The target is the PTS EIIA type-1 domain-containing protein from Vagococcus entomophilus.

Target sequence: MALYAPIHGKILALEGLRPHPLAKKLVGDGFAVLPFQGKVVAPFEGKIEAILANNHTIVLIEKNGLKVLIHIGVNTKQAPMEYFTLQRNVGDTVFPGEELVHFDLVKLKENGYDSRTMVIFPEVFMEQQLSIYARNEVRELEFLGEIFEGVTE

Starting minibinder: SAARRRAIAEGRALFAELGYSPAERRELVPILKPLLDEFAGKRVPTRVLIFVAIEEGQANFERRRRQ

Folding the sequences together gives this model.
């Protein structure tokens, strides 16, 4: 399955964000982005299954069943809620490029918050493989990698 | 329920694996339980809820470590 960037910024390996639990792959494999814009878009056609952690965390389900977690910021729990503005609701069907969340990147930086955004695939571990080909800047909806079935049977 | 009990047990194991103390784990489990109840029947993986519980508890642990 082809993967497209949900956010404009510099692509980062999860390993560089340790000791964060998502970077230790607690939930699954993935990548991170240092954002250049405070806007997260739907990277595929799917549905918003849940929004958690004061609008910092979105669970998306792609139309064929792939689950994606998008988590905005590192240790940003205490950031004011007004820095994060939902553009969609839980249960909404979304299409590529539709805006999901705006966040105030300037205010986050000014107040010392870490804006790095993690994109995690909870089901990608034993039976699927994640390959990220992009190495630098990605623009929203830019092709950046793929997920494919592993052969373990 | 059995599914809820399994999720709590998974949470405890992962909290220990991540290096949280017994006292910290005792604080994290009560945060996890209402998340499991709220998202029961939704297609949210258990490990996502475990992560959210960690995010909720982590500020308190950092505050105590500075004291």

Structures and outcomes here are computed, not measured, with each effect on binding judged from the interface of a predicted complex.

## Variant 1: F51→Y

Binder F51, in helix 3, rests against target H20, L22 and H71. What happens when F51→Y adds a hydroxyl to its ring?

Result: Computed binding is about level, and the starting design remains the incumbent. Y51 keeps those contacts, reaches target P21 and L26, and hydrogen-bonds to both histidines. Binder E55 also replaces E56 in packing against target K77. The new bonds may only repay the cost of taking the hydroxyl out of water.

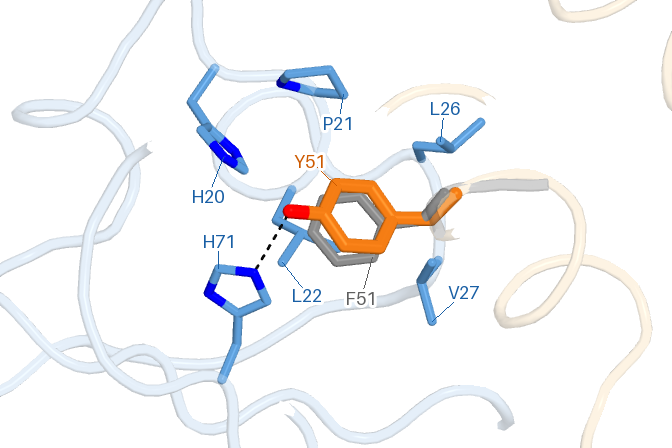
F51→Y, with the old side chain gray, the new one orange, and target residues including H20, L22 and H71 blue. These views use one predicted model apiece and draw its polar contacts as dashes; the text goes by what most predictions agree on, which may be fewer bonds.

## Variant 2: L18→V/R47→Q/E55→R

Binder L18, in helix 1, touches target L26. In helix 3, R47 hydrogen-bonds to the backbone of target L26 and meets V27, while binder E55 grazes target H20, H71, N75 and K77. How does L18→V/R47→Q/E55→R fare?

Result: Computed binding goes down sharply, and the binder cannot be placed reliably. A shorter side chain at 18 may uncover target L26, and an arginine at 55 may repel target K77, but no swap is isolated.

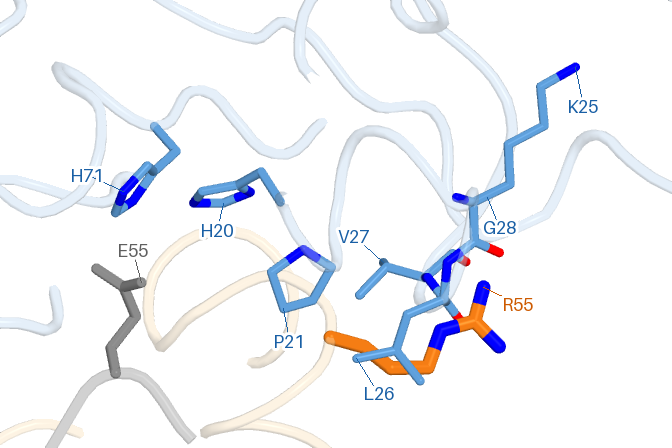
E55→R, overlaid on the incumbent's pose, near target H20, K25, L26 and H71.

## Variant 3: F39→S/R43→E/I54→V

Binder F39, in helix 2, covers target A50 and L52. The binder's loop residue R43 lies against target E49 and I61, near K47, holding E49 through a salt bridge and a backbone hydrogen bond. Binder I54, in helix 3, brushes target P21 and L26. What follows from F39→S/R43→E/I54→V?

Result: No dependable complex emerges, and computed binding goes far down. Plausibly, serine leaves a hydrophobic patch bare and glutamate repels target E49, though these effects cannot be separated.

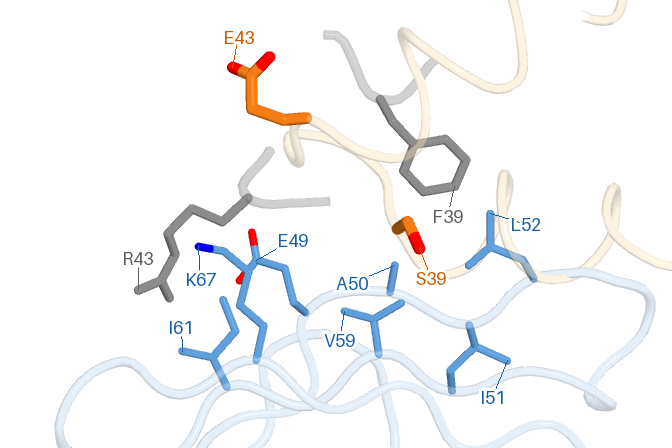
R43→E and F39→S, overlaid on the incumbent's pose, with target E49, A50, L52 and I61.

## Variant 4: R43→E/I54→V/E56→Q

Binder R43 pairs with target E49, and binder I54 skims target P21 and L26. Binder E56, in helix 3, forms a salt bridge with target K77. With binder F39 in place, what does R43→E/I54→V/E56→Q do?

Result: Again computed binding goes down steeply, leaving the pose uncertain. This variant shares R43→E/I54→V with the previous one. The charge reversal beside target E49 is the likelier cause, but it is not tested alone.

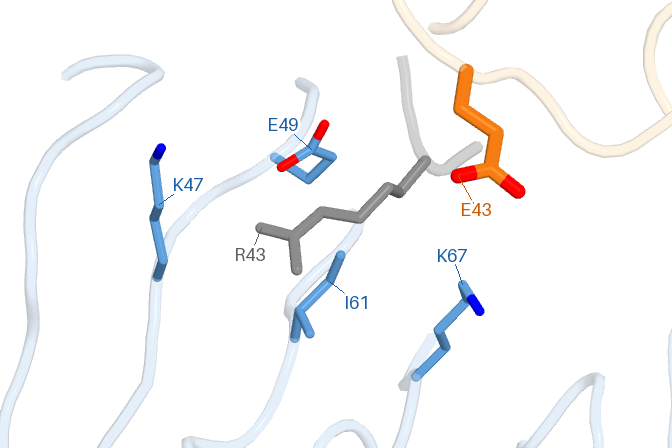
R43→E, overlaid on the incumbent's pose, among target K47, E49, I61 and K67.

## Variant 5: Q58→E

Binder Q58, in helix 3, makes only glancing contact with target N75. Q58→E keeps its shape and adds a negative charge. What is the effect?

Result: Computed binding goes down by a wide margin, with no trustworthy placement of the binder. The faint original contact does not explain so large a loss.

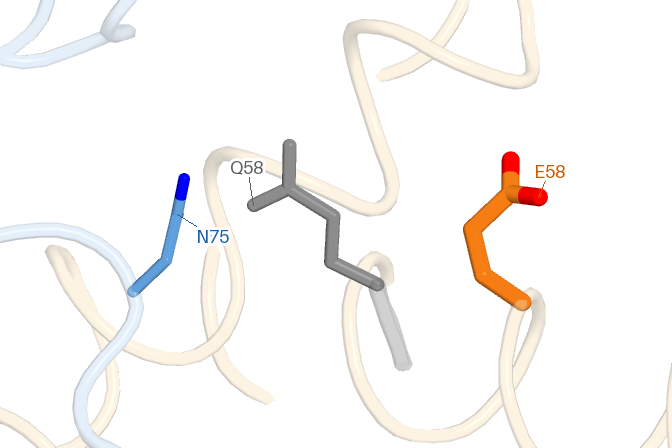
Q58→E, overlaid on the incumbent's pose, beside target N75.

## Variant 6: R47→S

Binder R47 hydrogen-bonds to the backbone of target L26 and leans on V27. How does the much shorter side chain of R47→S compare?

Result: Computed binding holds roughly steady, and the incumbent stays. S47 still touches target V27 but loses the hydrogen bond, which suggests that this bond contributes little overall.

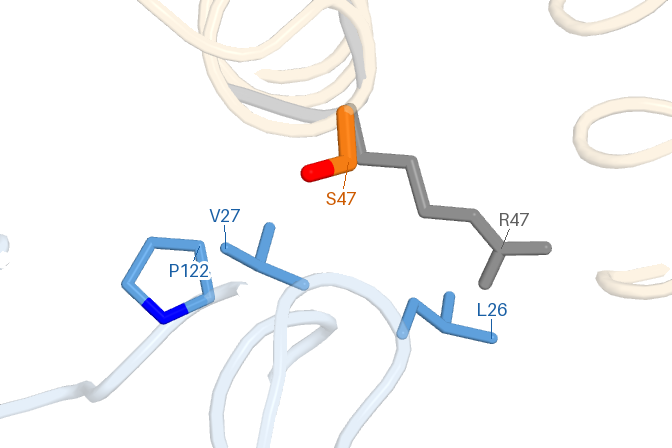
R47→S with target L26, V27 and P122.

## Variant 7: P45→L/R47→I/E56→W

Binder P45, in the loop before helix 3, sits against target K67 and P122. Binder R47 meets target L26 and V27, and binder E56 pairs with target K77. What comes of the hydrophobic swaps P45→L/R47→I/E56→W?

Result: Computed binding goes down heavily, and the new contacts cannot be read with confidence. Losing proline may loosen the loop, or tryptophan may crowd target K77, but the blame cannot be assigned to one swap.

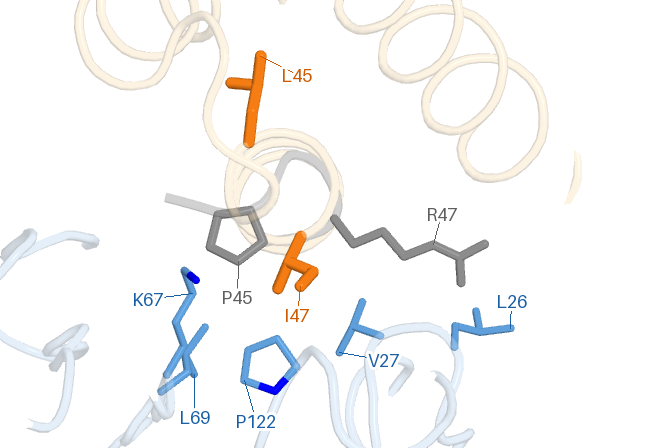
R47→I and P45→L near target L26, V27, K67 and P122.

## Variant 8: V52→F

Binder V52, in helix 3, touches the target's L52. What happens when V52→F puts an aromatic ring there?

Result: This swap sends computed binding far down, with no reliable pose. The space by target L52 is probably too tight for a ring, which would push helix 3 away.

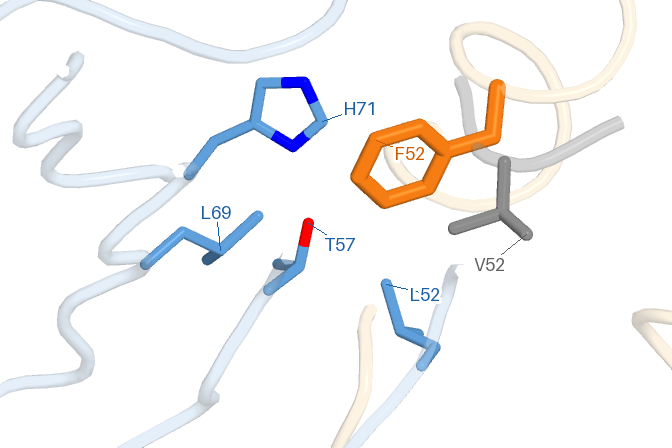
Binder V52→F with target L52, T57, L69 and H71.

## Variant 9: V52→A

The swap V52→A trims the same binder valine, which touches target L52, to a methyl side chain. How does the design respond?

Result: Computed binding goes up, and this variant becomes the incumbent. Binder A52 has no lasting target contact, but neighbouring F51 now reaches target L26. A smaller residue may let helix 3 settle more comfortably, consistent with the loss seen for phenylalanine.

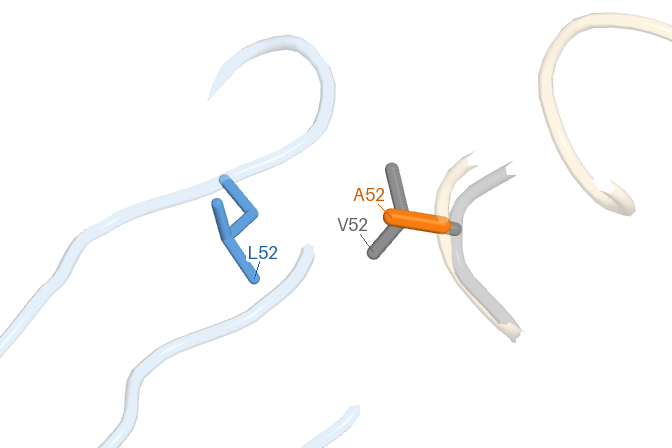
Binder V52→A beside target L52.

## Variant 10: Y20→F

The incumbent now carries A52. Its loop residue Y20 makes no sustained contact with the target. Does removing the hydroxyl through Y20→F matter?

Result: Computed binding is essentially unchanged, so the swap is not kept. F20 also stays off the target, which probably explains the indifference.

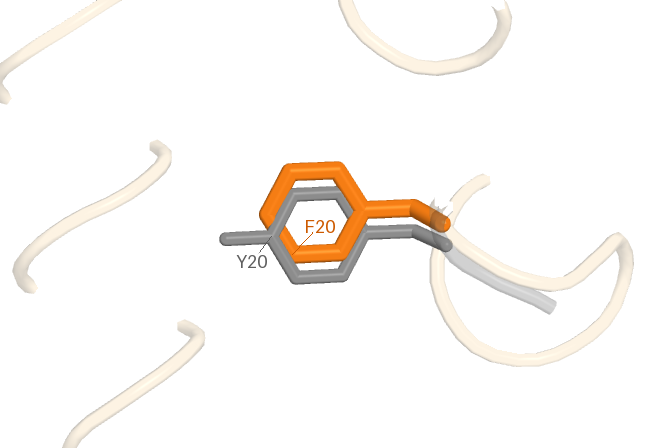
Y20→F, with no target residue near enough to draw.

## Variant 11: S21→T/I50→V/Q58→E

Binder S21 lies in a loop, and I50 and Q58 lie in helix 3. None consistently touches the target in the incumbent. What does S21→T/I50→V/Q58→E bring?

Result: Computed binding goes down greatly, and the binder's position is uncertain. Q58→E is a suspect given variant 5, although the other swaps could disturb the binder's own fold. Target contacts offer no explanation.

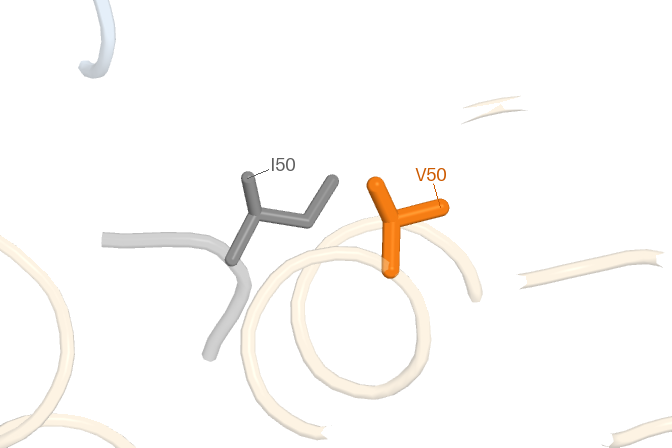
I50→V, overlaid on the incumbent's pose, with no target residue in drawing range.

## Variant 12: A59→V

Binder A59, in helix 3, lies against target K77 and Q78. How does the larger, branched side chain of A59→V fare?

Result: There is little movement in computed binding, and the incumbent stands. V59 meets the same residues. Elsewhere, binder F51 gains contact with target P21, binder E55 with target K77, and binder E62 hydrogen-bonds to target Q78. Extra contacts evidently need not mean stronger predicted binding.

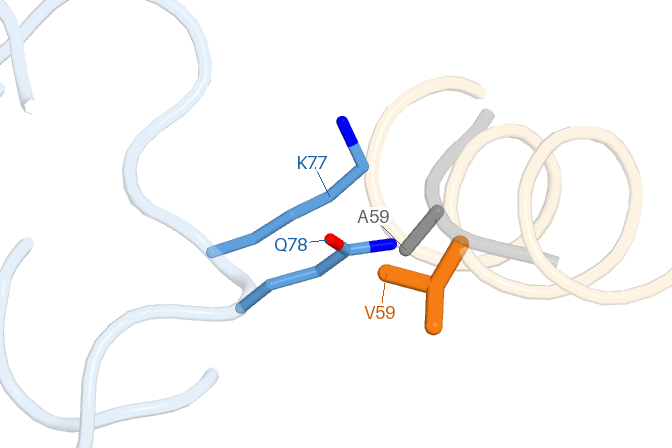
A59→V beside target K77 and Q78.

## Variant 13: P34→D

Binder P34, in helix 2, has no regular partner on the target. What happens when P34→D replaces its rigid ring with an acidic side chain?

Result: Computed binding stays about the same, and the incumbent keeps proline. D34 does not engage the target either. The salt bridge from binder E56 to target K77 disappears, suggesting that it is dispensable.

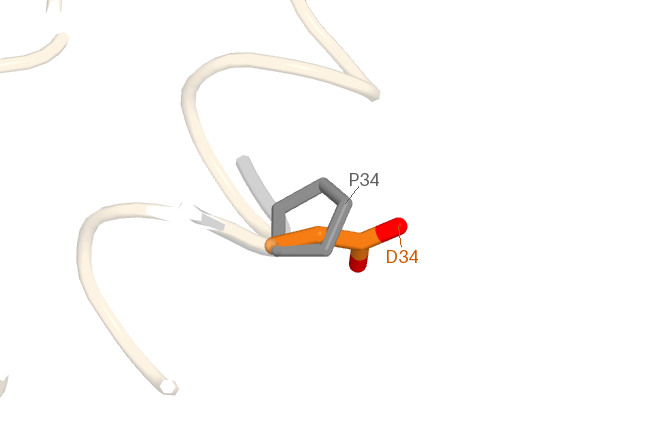
P34→D, with no target residue close enough to show.

## Variant 14: A13→R/Q58→E/A59→V

Binder A13, in helix 1, and Q58 have no persistent target contacts, while binder A59 touches target K77 and Q78. What is the outcome of A13→R/Q58→E/A59→V?

Result: Computed binding goes up, and all three swaps join A52 in the new incumbent. R13 and E58 stay clear of the target, and V59 keeps alanine's partners. Binder F51 gains target P21 and binder E55 gains target K77, while binder E56 loses its salt bridge.

These contacts do not explain the gain, since A59→V alone makes similar ones without benefit. Q58→E features in two large losses, so its effect seems to depend on context. R13 might offset its charge, but that is untested.

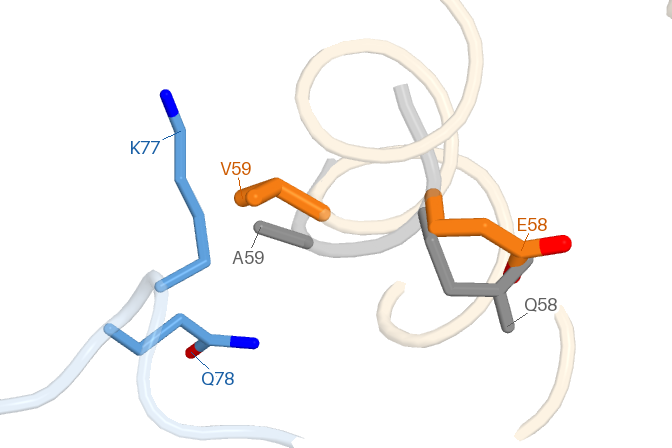
A59→V and Q58→E with target K77 and Q78.

## Variant 15: V48→I

In the incumbent, V48 of helix 3 lightly touches target V27, L52, V59, L69 and P122. What does the extra carbon of V48→I do?

Result: Computed binding goes down drastically, no pose is convincing, and valine stays. Although its contacts are light, valine is ringed by hydrophobic target residues that may leave no room for a longer branch.

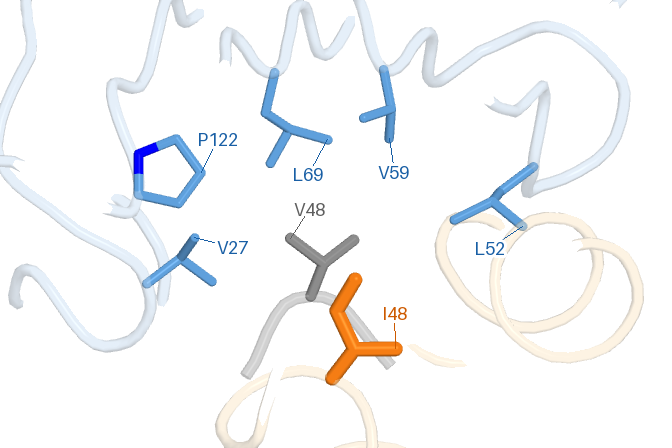
V48→I, overlaid on the incumbent's pose, among target V27, L52, V59, L69 and P122.

## Variant 16: K33→E/F51→Y/E56→Q

Binder K33, in helix 2, and E56 lack stable target contacts in the incumbent. Binder F51 nestles among target H20, P21, L22, L26 and H71. How does K33→E/F51→Y/E56→Q compare?

Result: Computed binding is about even, so the incumbent remains. Y51 keeps the ring's contacts and hydrogen-bonds to target H20 and H71. Binder Q56 touches and hydrogen-bonds to target K77, while binder E33 finds no partner. As in variant 1, the added bonds may simply replace bonds to water.

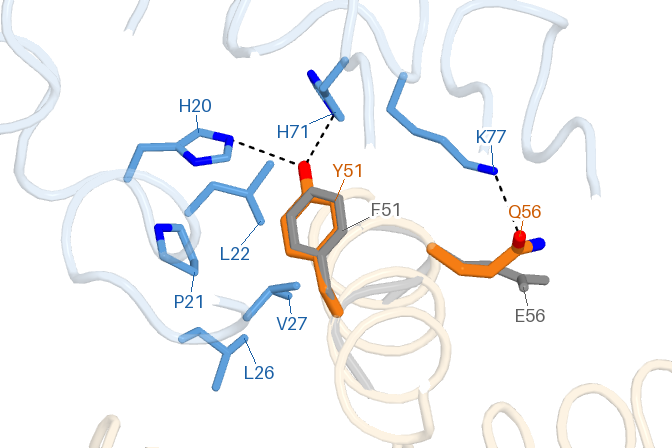
F51→Y and E56→Q with target residues including H20, L26, H71 and K77.

## The best design and what the target wants

The best design carries A13→R/V52→A/Q58→E/A59→V. Its computed binding is far above that of the start, and its interface is predicted with confidence.

Final sequence: SAARRRAIAEGRRLFAELGYSPAERRELVPILKPLLDEFAGKRVPTRVLIFAAIEEGEVNFERRRRQ

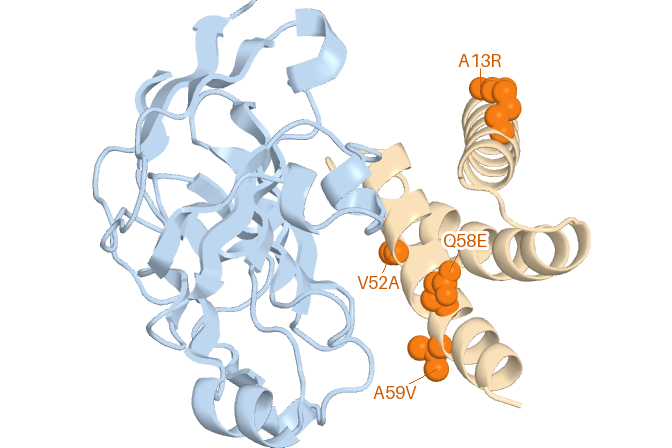
The whole final complex, with the target pale blue, the binder pale orange and the side chains that differ from the start as orange spheres.

The predictions favor an aromatic ring at binder position 51, set among target H20, P21, L22, L26 and H71, with phenylalanine and tyrosine serving about equally. Nearby they favor restraint in size: valine over isoleucine at binder 48, and alanine over valine, and especially over phenylalanine, at binder 52.

Around this centre, binder L14 and L18 cover target L26, binder F39 covers target A50 and L52, binder P45 meets target K67 and P122, and binder R43 pairs with target E49. The predictions support keeping these hydrophobic residues and that positive charge, though L14 is never varied and the others change only in combinations. Binder E55 hydrogen-bonds to target H71 and lies against K77, while alanine or valine at binder 59 fits against target K77 and Q78. Binder 47 tolerates serine, and the salt bridge from binder 56 appears optional.

The clearest thing to avoid is added bulk at binder 48 or 52. Charge reversals at binder 43 and 55 appear only in variants with large predicted losses, and glutamate at 58 is favored only alongside R13, A52 and V59. Adding hydrogen bonds to the target's histidines brings no clear gain in computed binding.